# Redesigning a minibinder for a Streptomyces Nudix protein

The target is a Nudix hydrolase domain-containing protein from Streptomyces: MDDVYVPWPRFDRRVFHLLLDEQQRLLLCGACCRGWTVPQVRLDSGADYLGQATRFLQERFGLRDPRFSALYGLHQSRSDATWESDHPTPSRVFIVHITDEQAENARNAGHSHALWPVPQLRRRRREVFPEGVALLTAGYTEGWLPDGPIELS

The starting design is a minibinder of 94 residues: MRIRTFWRDDNLVKEVGDYRIVASLSDDGRTVTARVTDANGREIFTARARIERNGNGRRIKGPISFEAAPDISEEDFSLLMLKSLFAIDRYLDR

Predicted structure:
């Protein structure tokens, strides 16, 4: 069967920021109908993950030199944007260390912002999106996961 | 991708697409191991977590070791690392 152009939904590639302060509290951004998420930016085609992550943090939170600690890949559903390929285009998760002052400023920047310590994050993990944010945060802070950047392809 | 999770003979089983992850406790009770096999039954990925008792529960102590077959892609490594971590966490939450 010949290929037929269909307007497929594009794969939604994002960078997610796990902003952790010195007390190991995670910055969350609330949505009234969907619970809680983390700061995120959608990537343009061909965009550099780290450059976009850095620019977003500076623009949104005034963080000039964010201290990135670890990079984790998240698998996404297959993109249907290519007719002959089913390779996924993954999102990325950065762990970013911020000071307690930076965390407090970020919390006060919006009515829907909160700082949750890890035990609260684990108890209420079904309210936090995307899936796995709570467990990745707990695994990182408790030392279960590899330290340092994980090579992504 | 289909994901199923269930218990069998005190082991946690997690099926992720064509992969099967089995989390089990060592005989000495100090390690939970998640072993991953592919559709052909080949063991391709293993995660080992030392654990300790902490009050009423069990918690991971120290870094989890990950071991993968040399031909596994980086994409599959990331997937299996995450899903094995979920399996171990679910095992300890029993």
């Amino acid at each position: 069967m010949d290929d037929v152009y269909v307007p497929w939904p594009r794969f939604d590639r994002r960078v997610f920021h796990l902003l952790l302060d010195e007390q190991q509290r995670l910055l969350l951004c609330g949505a009234c109908c969907r619970g809680w998420t983390v700061p995120q930016v959608r990537l343009d085609s061909g965009a550099d993950y780290l450059g976009q992550a850095t620019r977003f943090l500076q623009e949104r939170f005034g963080l000039r030199d964010p201290r990135f600690s670890a990079l984790y890949g998240l698998h996404q559903s297959r993109s249907d944007a290519t007719w002959e390929s089913d390779h996924p285009t993954p999102s990325r998760v950065f762990i970013v260390h911020i000071t307690d002052e930076q965390a407090e400023n970020a919390r006060n920047a919006g009515h829907s912002h909160a700082l949750w310590p890890v035990p609260q994050l684990r108890r209420r993990r079904r309210e936090v999106f995307p899936e796995g944010v709570a467990l990745l945060t707990a695994g990182y802070t408790e030392g279960w996961l590899p330290d340092g950047p994980i090579e992504l392809s | 991708m289909r994901i199923r999770t269930f218990w069998r003979d005190d082991n946690l089983v997690k099926e992720v697409g064509d992969y099967r992850i089995v989390a089990s406790l060592s005989d000495d009770g100090r390690t939970v191991t998640a072993r991953v096999t592919d559709a052909n039954g080949r063991e391709i990925f293993t995660a080992r977590a030392r654990i300790e008792r902490n009050g009423n529960g069990r918690r991971i102590k120290g870094p989890i070791s990950f071991e993968a077959a040399p031909d596994i892609s980086e994409e599959d490594f990331s997937l299996l690392m995450l899903k094995s971590l979920f399996a171990i966490d679910r095992y300890l939450d029993r």

The site combines a greasy patch, including target L74, L135, L136, W144, L145 and P146, with a positively charged helix carrying target R122, R125 and R126. At the start, binder L82, L85 and F86 meet the patch from a helix, while I60, I64 and F66 reach it from two strands and the loop between them. Binder D89 forms salt bridges with target R122 and R125.

All structures and binding effects here are computer predictions, not laboratory results. In each round, a script makes several changes to the running best binder.

1. Would L85K, F86W and D89N tighten or loosen the grip on the target? Binder L85 rests on target L135, W144 and L145, F86 on target G132 and L135, and D89 holds its salt bridges. Loosen it, the prediction says, so the starting design stays. No reliable pose emerges, but putting a charge in a greasy patch while removing one beside arginines is plausibly costly.

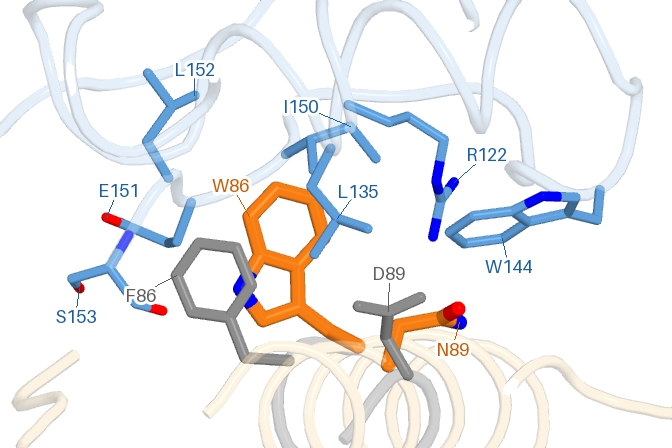
F86W and D89N near target R122, L135 and W144, with old side chains gray, new ones orange and target residues blue. In every panel, a dashed line is a polar contact in that particular model; only those that persist from model to model count as bonds in the text.

2. If the R59Q and S78Q variant were built, would it beat the running best? Binder R59 sits on a strand near the like charge of target R122, and helical S78 grazes target G73. Most likely, yes: predicted binding improves, and both changes are kept. Binder Q59 hydrogen-bonds to target R122, and Q78 reaches target I150. Target R126 gains a salt bridge with binder D93, though binder R90 also comes close. Less repulsion at 59 and more reach at 78 may both contribute.

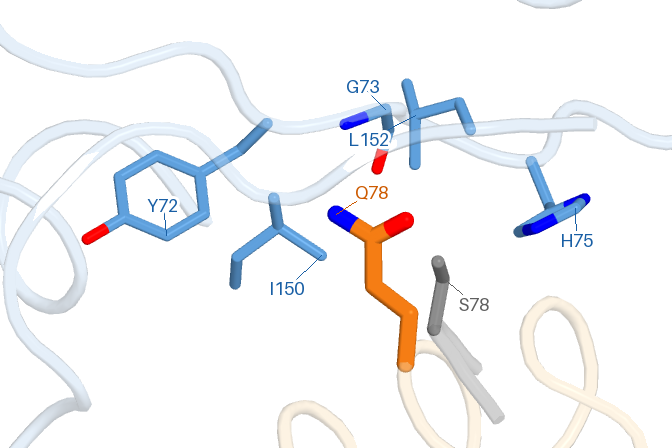
S78Q with target Y72, G73, H75 and I150.

3. Can I60V, I64V and D89E be regarded as beneficial? Both binder isoleucines lie against target W144, with I64 adding a backbone hydrogen bond, while D89 pairs with target R125 and touches target L135. No, they are predicted to be very detrimental, and are dropped. The variant cannot be placed with confidence, though trimming both isoleucines could leave the tryptophan poorly covered.

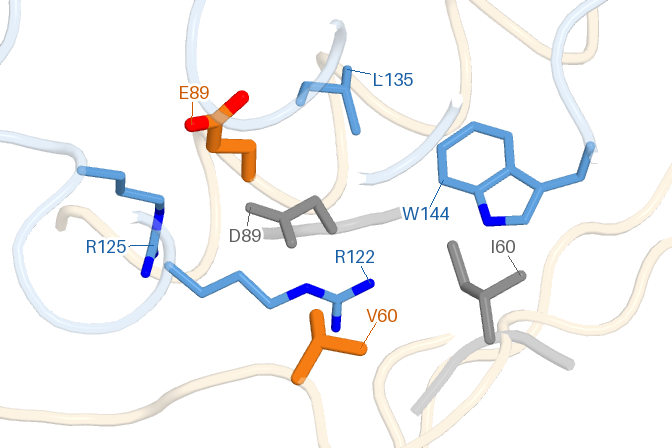
D89E and I60V with target R122, R125, L135 and W144.

4. Will Q59K, Q78D and F86N let the binder engage more strongly? Binder Q59 bonds to target R122, Q78 touches target I150, and F86 covers target G132 and L135. No, less strongly in the prediction, and the running best stands. The new contacts are uncertain, but lysine may restore the repulsion at 59, and asparagine is a poor substitute for a greasy ring.

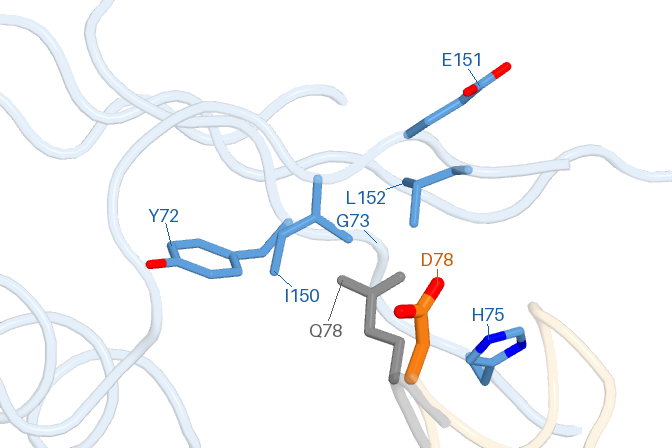
Q78D laid onto the earlier pose, near target Y72, G73 and I150.

5. True or false: I44V, I64V, S65E and F77Y change binding very little? Of these binder positions, only I64 has a steady partner, target W144. True: predicted binding is about level, and the changes are not kept. Binder V64 still touches target W144 but loses the backbone bond. Binder I60 leaves that tryptophan for target L135 and a backbone hydrogen bond to target R122, while Q59 loses its bond and F86 leaves target L135. The gains and losses may simply cancel.

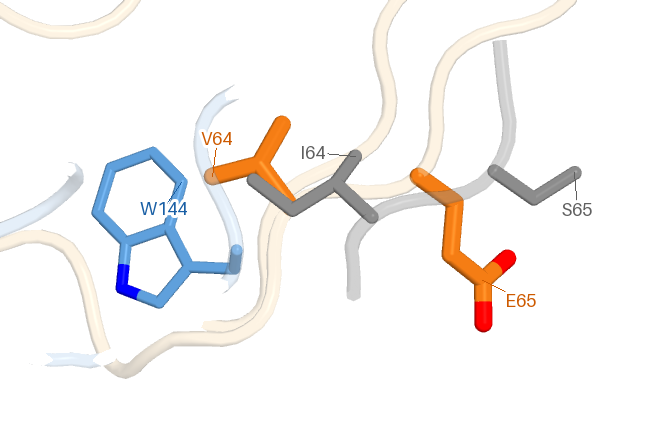
I64V and S65E with target W144.

6. Good or bad for binding: I44V, I60V and D89Q? Binder I44 has no steady contact, I60 leans on target W144, and D89 pairs with target R125. Bad, by a wide predicted margin, so none is kept. There is no trustworthy pose to inspect, but neutral glutamine cannot form a salt bridge, which may be part of the cost.

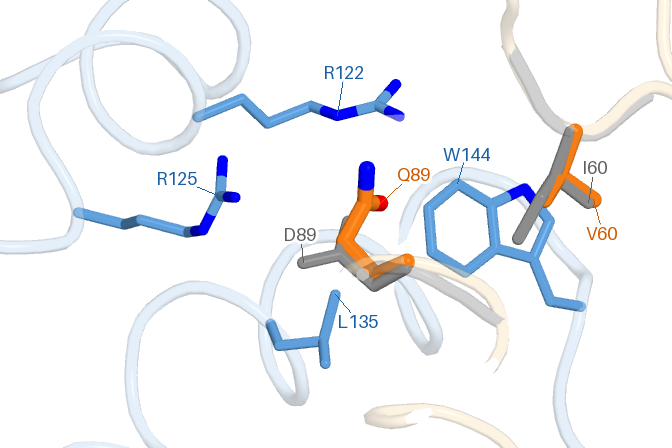
D89Q and I60V laid onto the earlier pose, near target R122, R125, L135 and W144.

7. Would G62P and D89E tighten or loosen the grip? Binder G62 sits in a loop, brushing target G143 and W144, and D89 meets target R125 and L135. Loosen it greatly, as modelled, and both are discarded. The pose is unresolved. Glutamate preserves the charge, so one suspect is proline, which forbids many backbone shapes open to glycine.

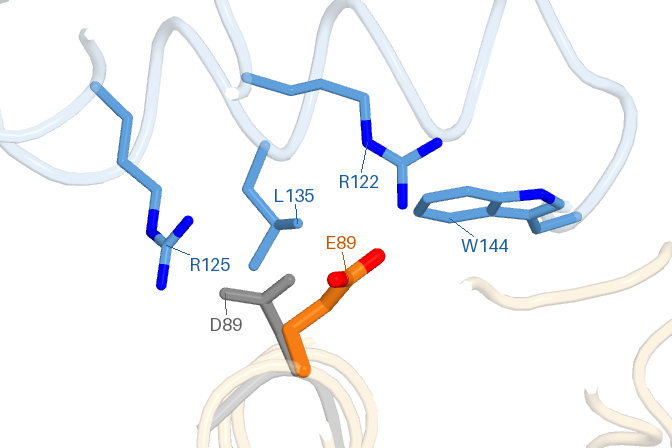
D89E laid onto the earlier pose, near target R122, R125 and L135.

8. Assuming a variant with I64E, Q78V and D89N were built, would it beat the running best? The old binder residues contact target W144, I150 and R125, respectively. Probably not: it is predicted to fall far short, and is set aside. No dependable pose results, although placing an acid against the tryptophan and removing one from the arginine both look unfavorable.

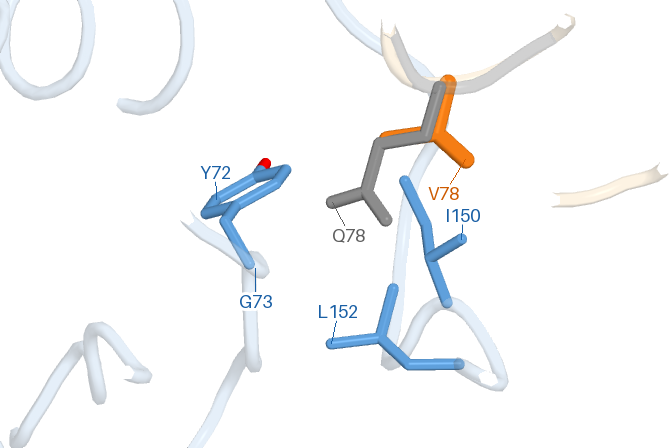
Q78V laid onto the earlier pose, near target Y72, G73 and I150.

9. Can M1Y, P63W and L85V be counted as helpful? In the binder's loops, M1 skims target S77 and P63 skims target G143 and W144, while helical L85 presses on target L135 and W144. No, computed binding suffers badly, and the running best stays. The contacts are unclear, but valine has less reach than leucine and suits helices less well, and tryptophan might crowd the loop.

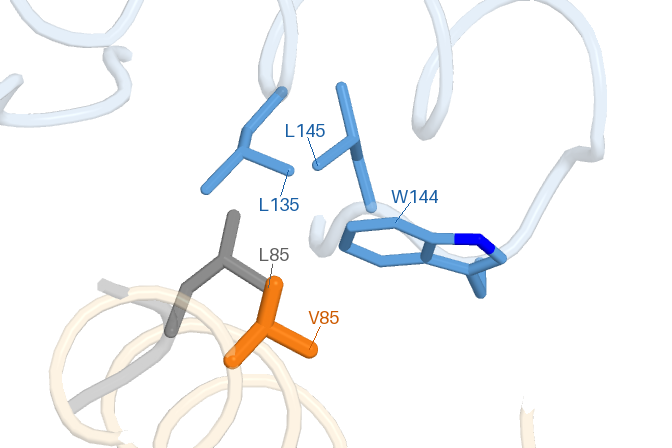
L85V with target L135, W144 and L145.

10. Will M81G and F86S let the binder hold on more strongly? From the binder's helix, M81 lies on target P146 and F86 on target G132 and L135. No, predicted binding is far weaker, and neither is kept. The variant finds no convincing pose. Both changes strip away greasy surface, and glycine may also destabilize the helix.

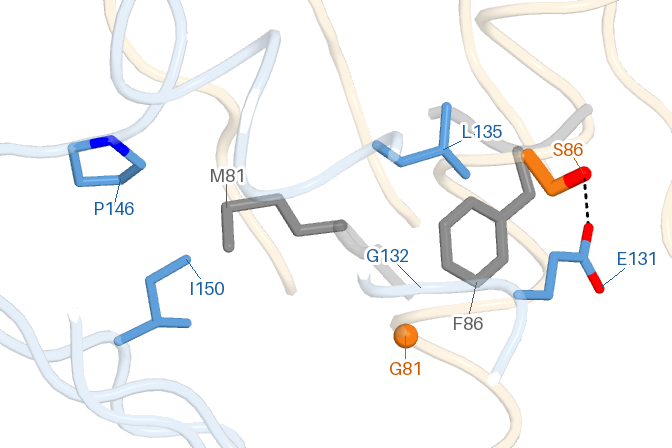
F86S and M81G with target G132, L135 and P146.

11. True or false: M1F, L85V, F86L and D89E make little difference? Binder M1 only brushes target S77, whereas L85, F86 and D89 all touch target L135. False: modelled binding deteriorates sharply, and the set is dropped. With no reliable pose, one can only guess that this patch needs a particular shape as well as greasy side chains.

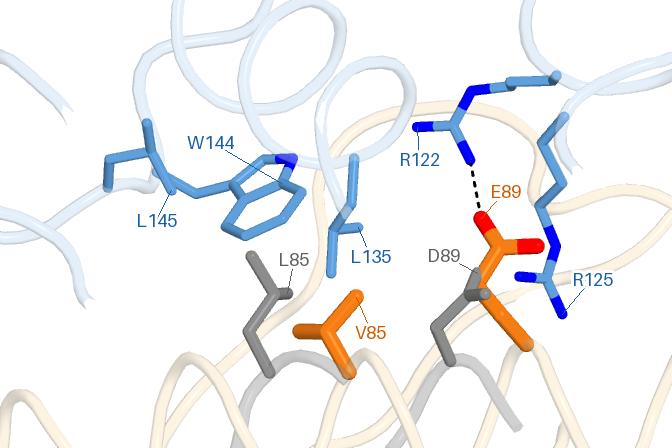
D89E and L85V with target R125, L135 and W144.

12. Good or bad for binding: I64V and I72L? Binder I64 has its side-chain contact and backbone bond with target W144, and loop residue I72 has no steady partner. Good, in the prediction, and this becomes the running best. The pose shifts. Binder V64 loses the backbone bond but stays on target W144, joined by binder P63. Binder I60 moves to target L135 and bonds through its backbone to target R122, while Q59 and F86 lose the same contacts as in round 5. That round also included I64V and came out even, so valine alone may not explain the gain.

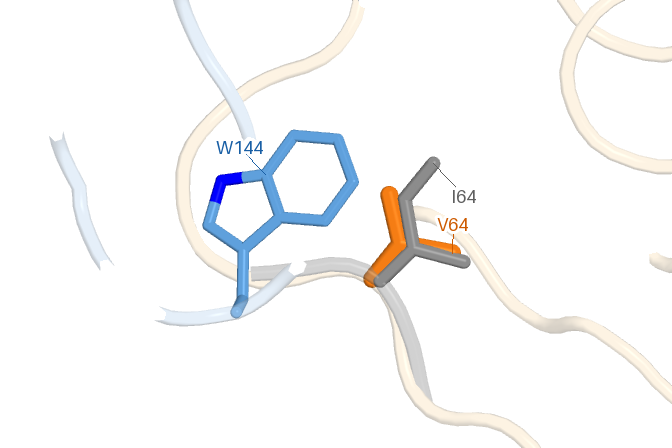
I64V beside target W144, with the old binder laid onto the new pose.

13. Would K61G, E74A, K83E and D89E tighten or loosen the grip? Binder K61 has no steady contact, E74 touches target P149, and K83 bonds to the backbone of target H75. Binder D89 now pairs with target R125 and R126. Tighten it, as computed, and all four carry forward. Binder E89 keeps target R125 and L135 but lets go of R126. Binder G61 grazes target R122, E83 grazes target H75, and A74 has no steady partner. Binder F86 regains target L135, while R90 loses a salt bridge to target E131. These contacts don't clearly explain the gain, though a more negative binder may suit the arginines. D89E also appears in three losing sets, so its company or the pose seems to matter.

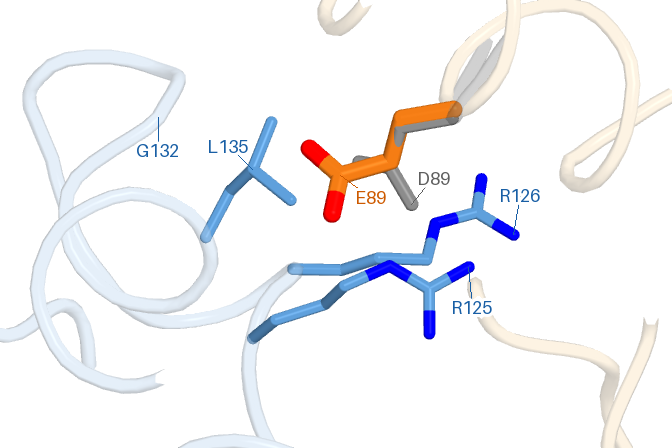
D89E with target R125, R126, G132 and L135.

14. If G57D, I60V and F77Y were built in, would the result beat the running best? Binder G57 has no steady contact, I60 on the same strand bonds to target R122, and F77 lies on target P146. Most likely, yes: it is predicted to bind better and takes over. Binder D57 forms a salt bridge with target R126, and E52 gains one with target R122. Binder V60 keeps the backbone bond and touches target L135, which binder F86 leaves, and Y77 stays on target P146. The added charge pairs are a likely reason, though no change is tested alone.

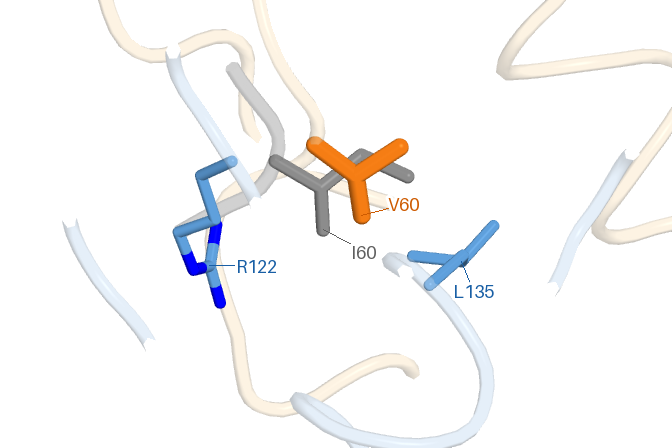
I60V with target R122 and L135.

15. Can V64I and R90K be regarded as beneficial? Binder V64 rests on target W144, and R90 is again paired with target E131. No, they are strongly detrimental in the prediction, and are rejected. Binder I64 still meets the tryptophan, but K90 scarcely reaches target S79 and E131, and binder D93 sits near the like charge of E131. Binder E89 gains a bond to the backbone of target G132, while E52 and Q59 lose target R122. Lysine may be too short to replace arginine here, though the extra bulk at 64 could also matter.

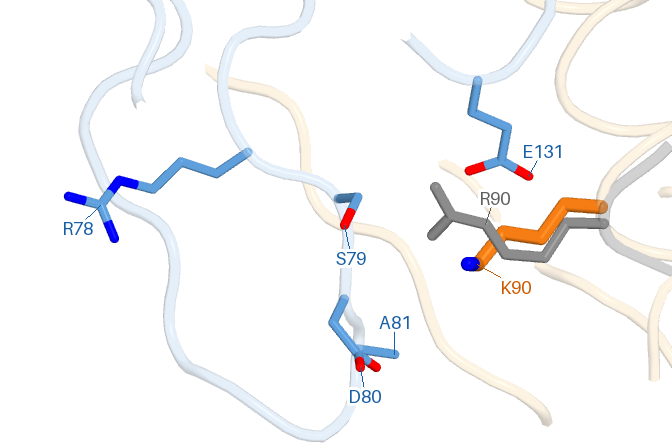
R90K with target R78, S79, D80 and E131.

16. Will A74R and Y77L let the binder engage more strongly? On its helix, A74 has no steady contact and Y77 covers target P146. No, less strongly as modelled, so neither is kept. Binder L77 loses that contact, and R74 merely brushes target P149, I150 and E151. Binder M81 gains target Y72, while Q59 leaves target R122. Aromatic rings stack well on proline, so losing the ring may be the main cost.

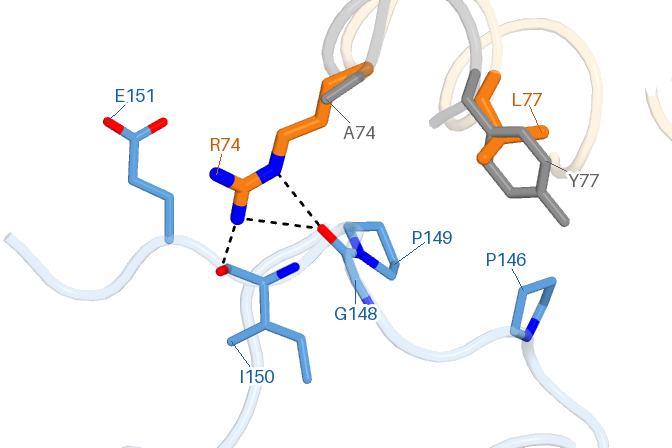
A74R and Y77L with target P146, P149, I150 and E151.

The overall best comes from round 14 and is predicted to bind far better than the start. It carries G57D, R59Q, I60V, K61G, I64V, I72L, E74A, F77Y, S78Q, K83E and D89E, and its interface is modelled with confidence.

Its sequence is: MRIRTFWRDDNLVKEVGDYRIVASLSDDGRTVTARVTDANGREIFTARARIERNGNDRQVGGPVSFEAAPDLSAEDYQLLMLESLFAIERYLDR

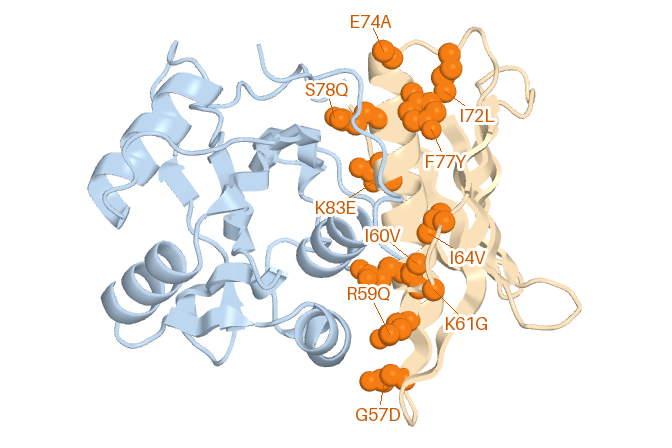
The final complex, with the target pale blue, the binder pale orange and side chains that differ from the start as orange spheres.

For this target, the predictions favor a well-fitted greasy center. On the binder's helix, that means leucine at 85 against target L135 and W144, phenylalanine at 86 against target L74, G132 and L136, and methionine at 81 with an aromatic ring at 77 over target P146. Binder P63, V64 and F66 surround target W144, and V60 touches target L135 while its backbone bonds to target R122.

Around that center, they favor complementary polar groups: acids at binder 52, 57, 89 and 93 for target R122, R125 and R126, arginine at binder 90 for target E131, and glutamines at binder 59 and 78 for target R122 and the backbone of target G73.

Because changes always come in groups, the warnings are tentative. The predictions disfavor sets that replace binder L85 or F86, neutralize position 89, return a positive charge to 59, put proline at 62 or glycine at 81, or give up the ring at 77 or the arginine at 90.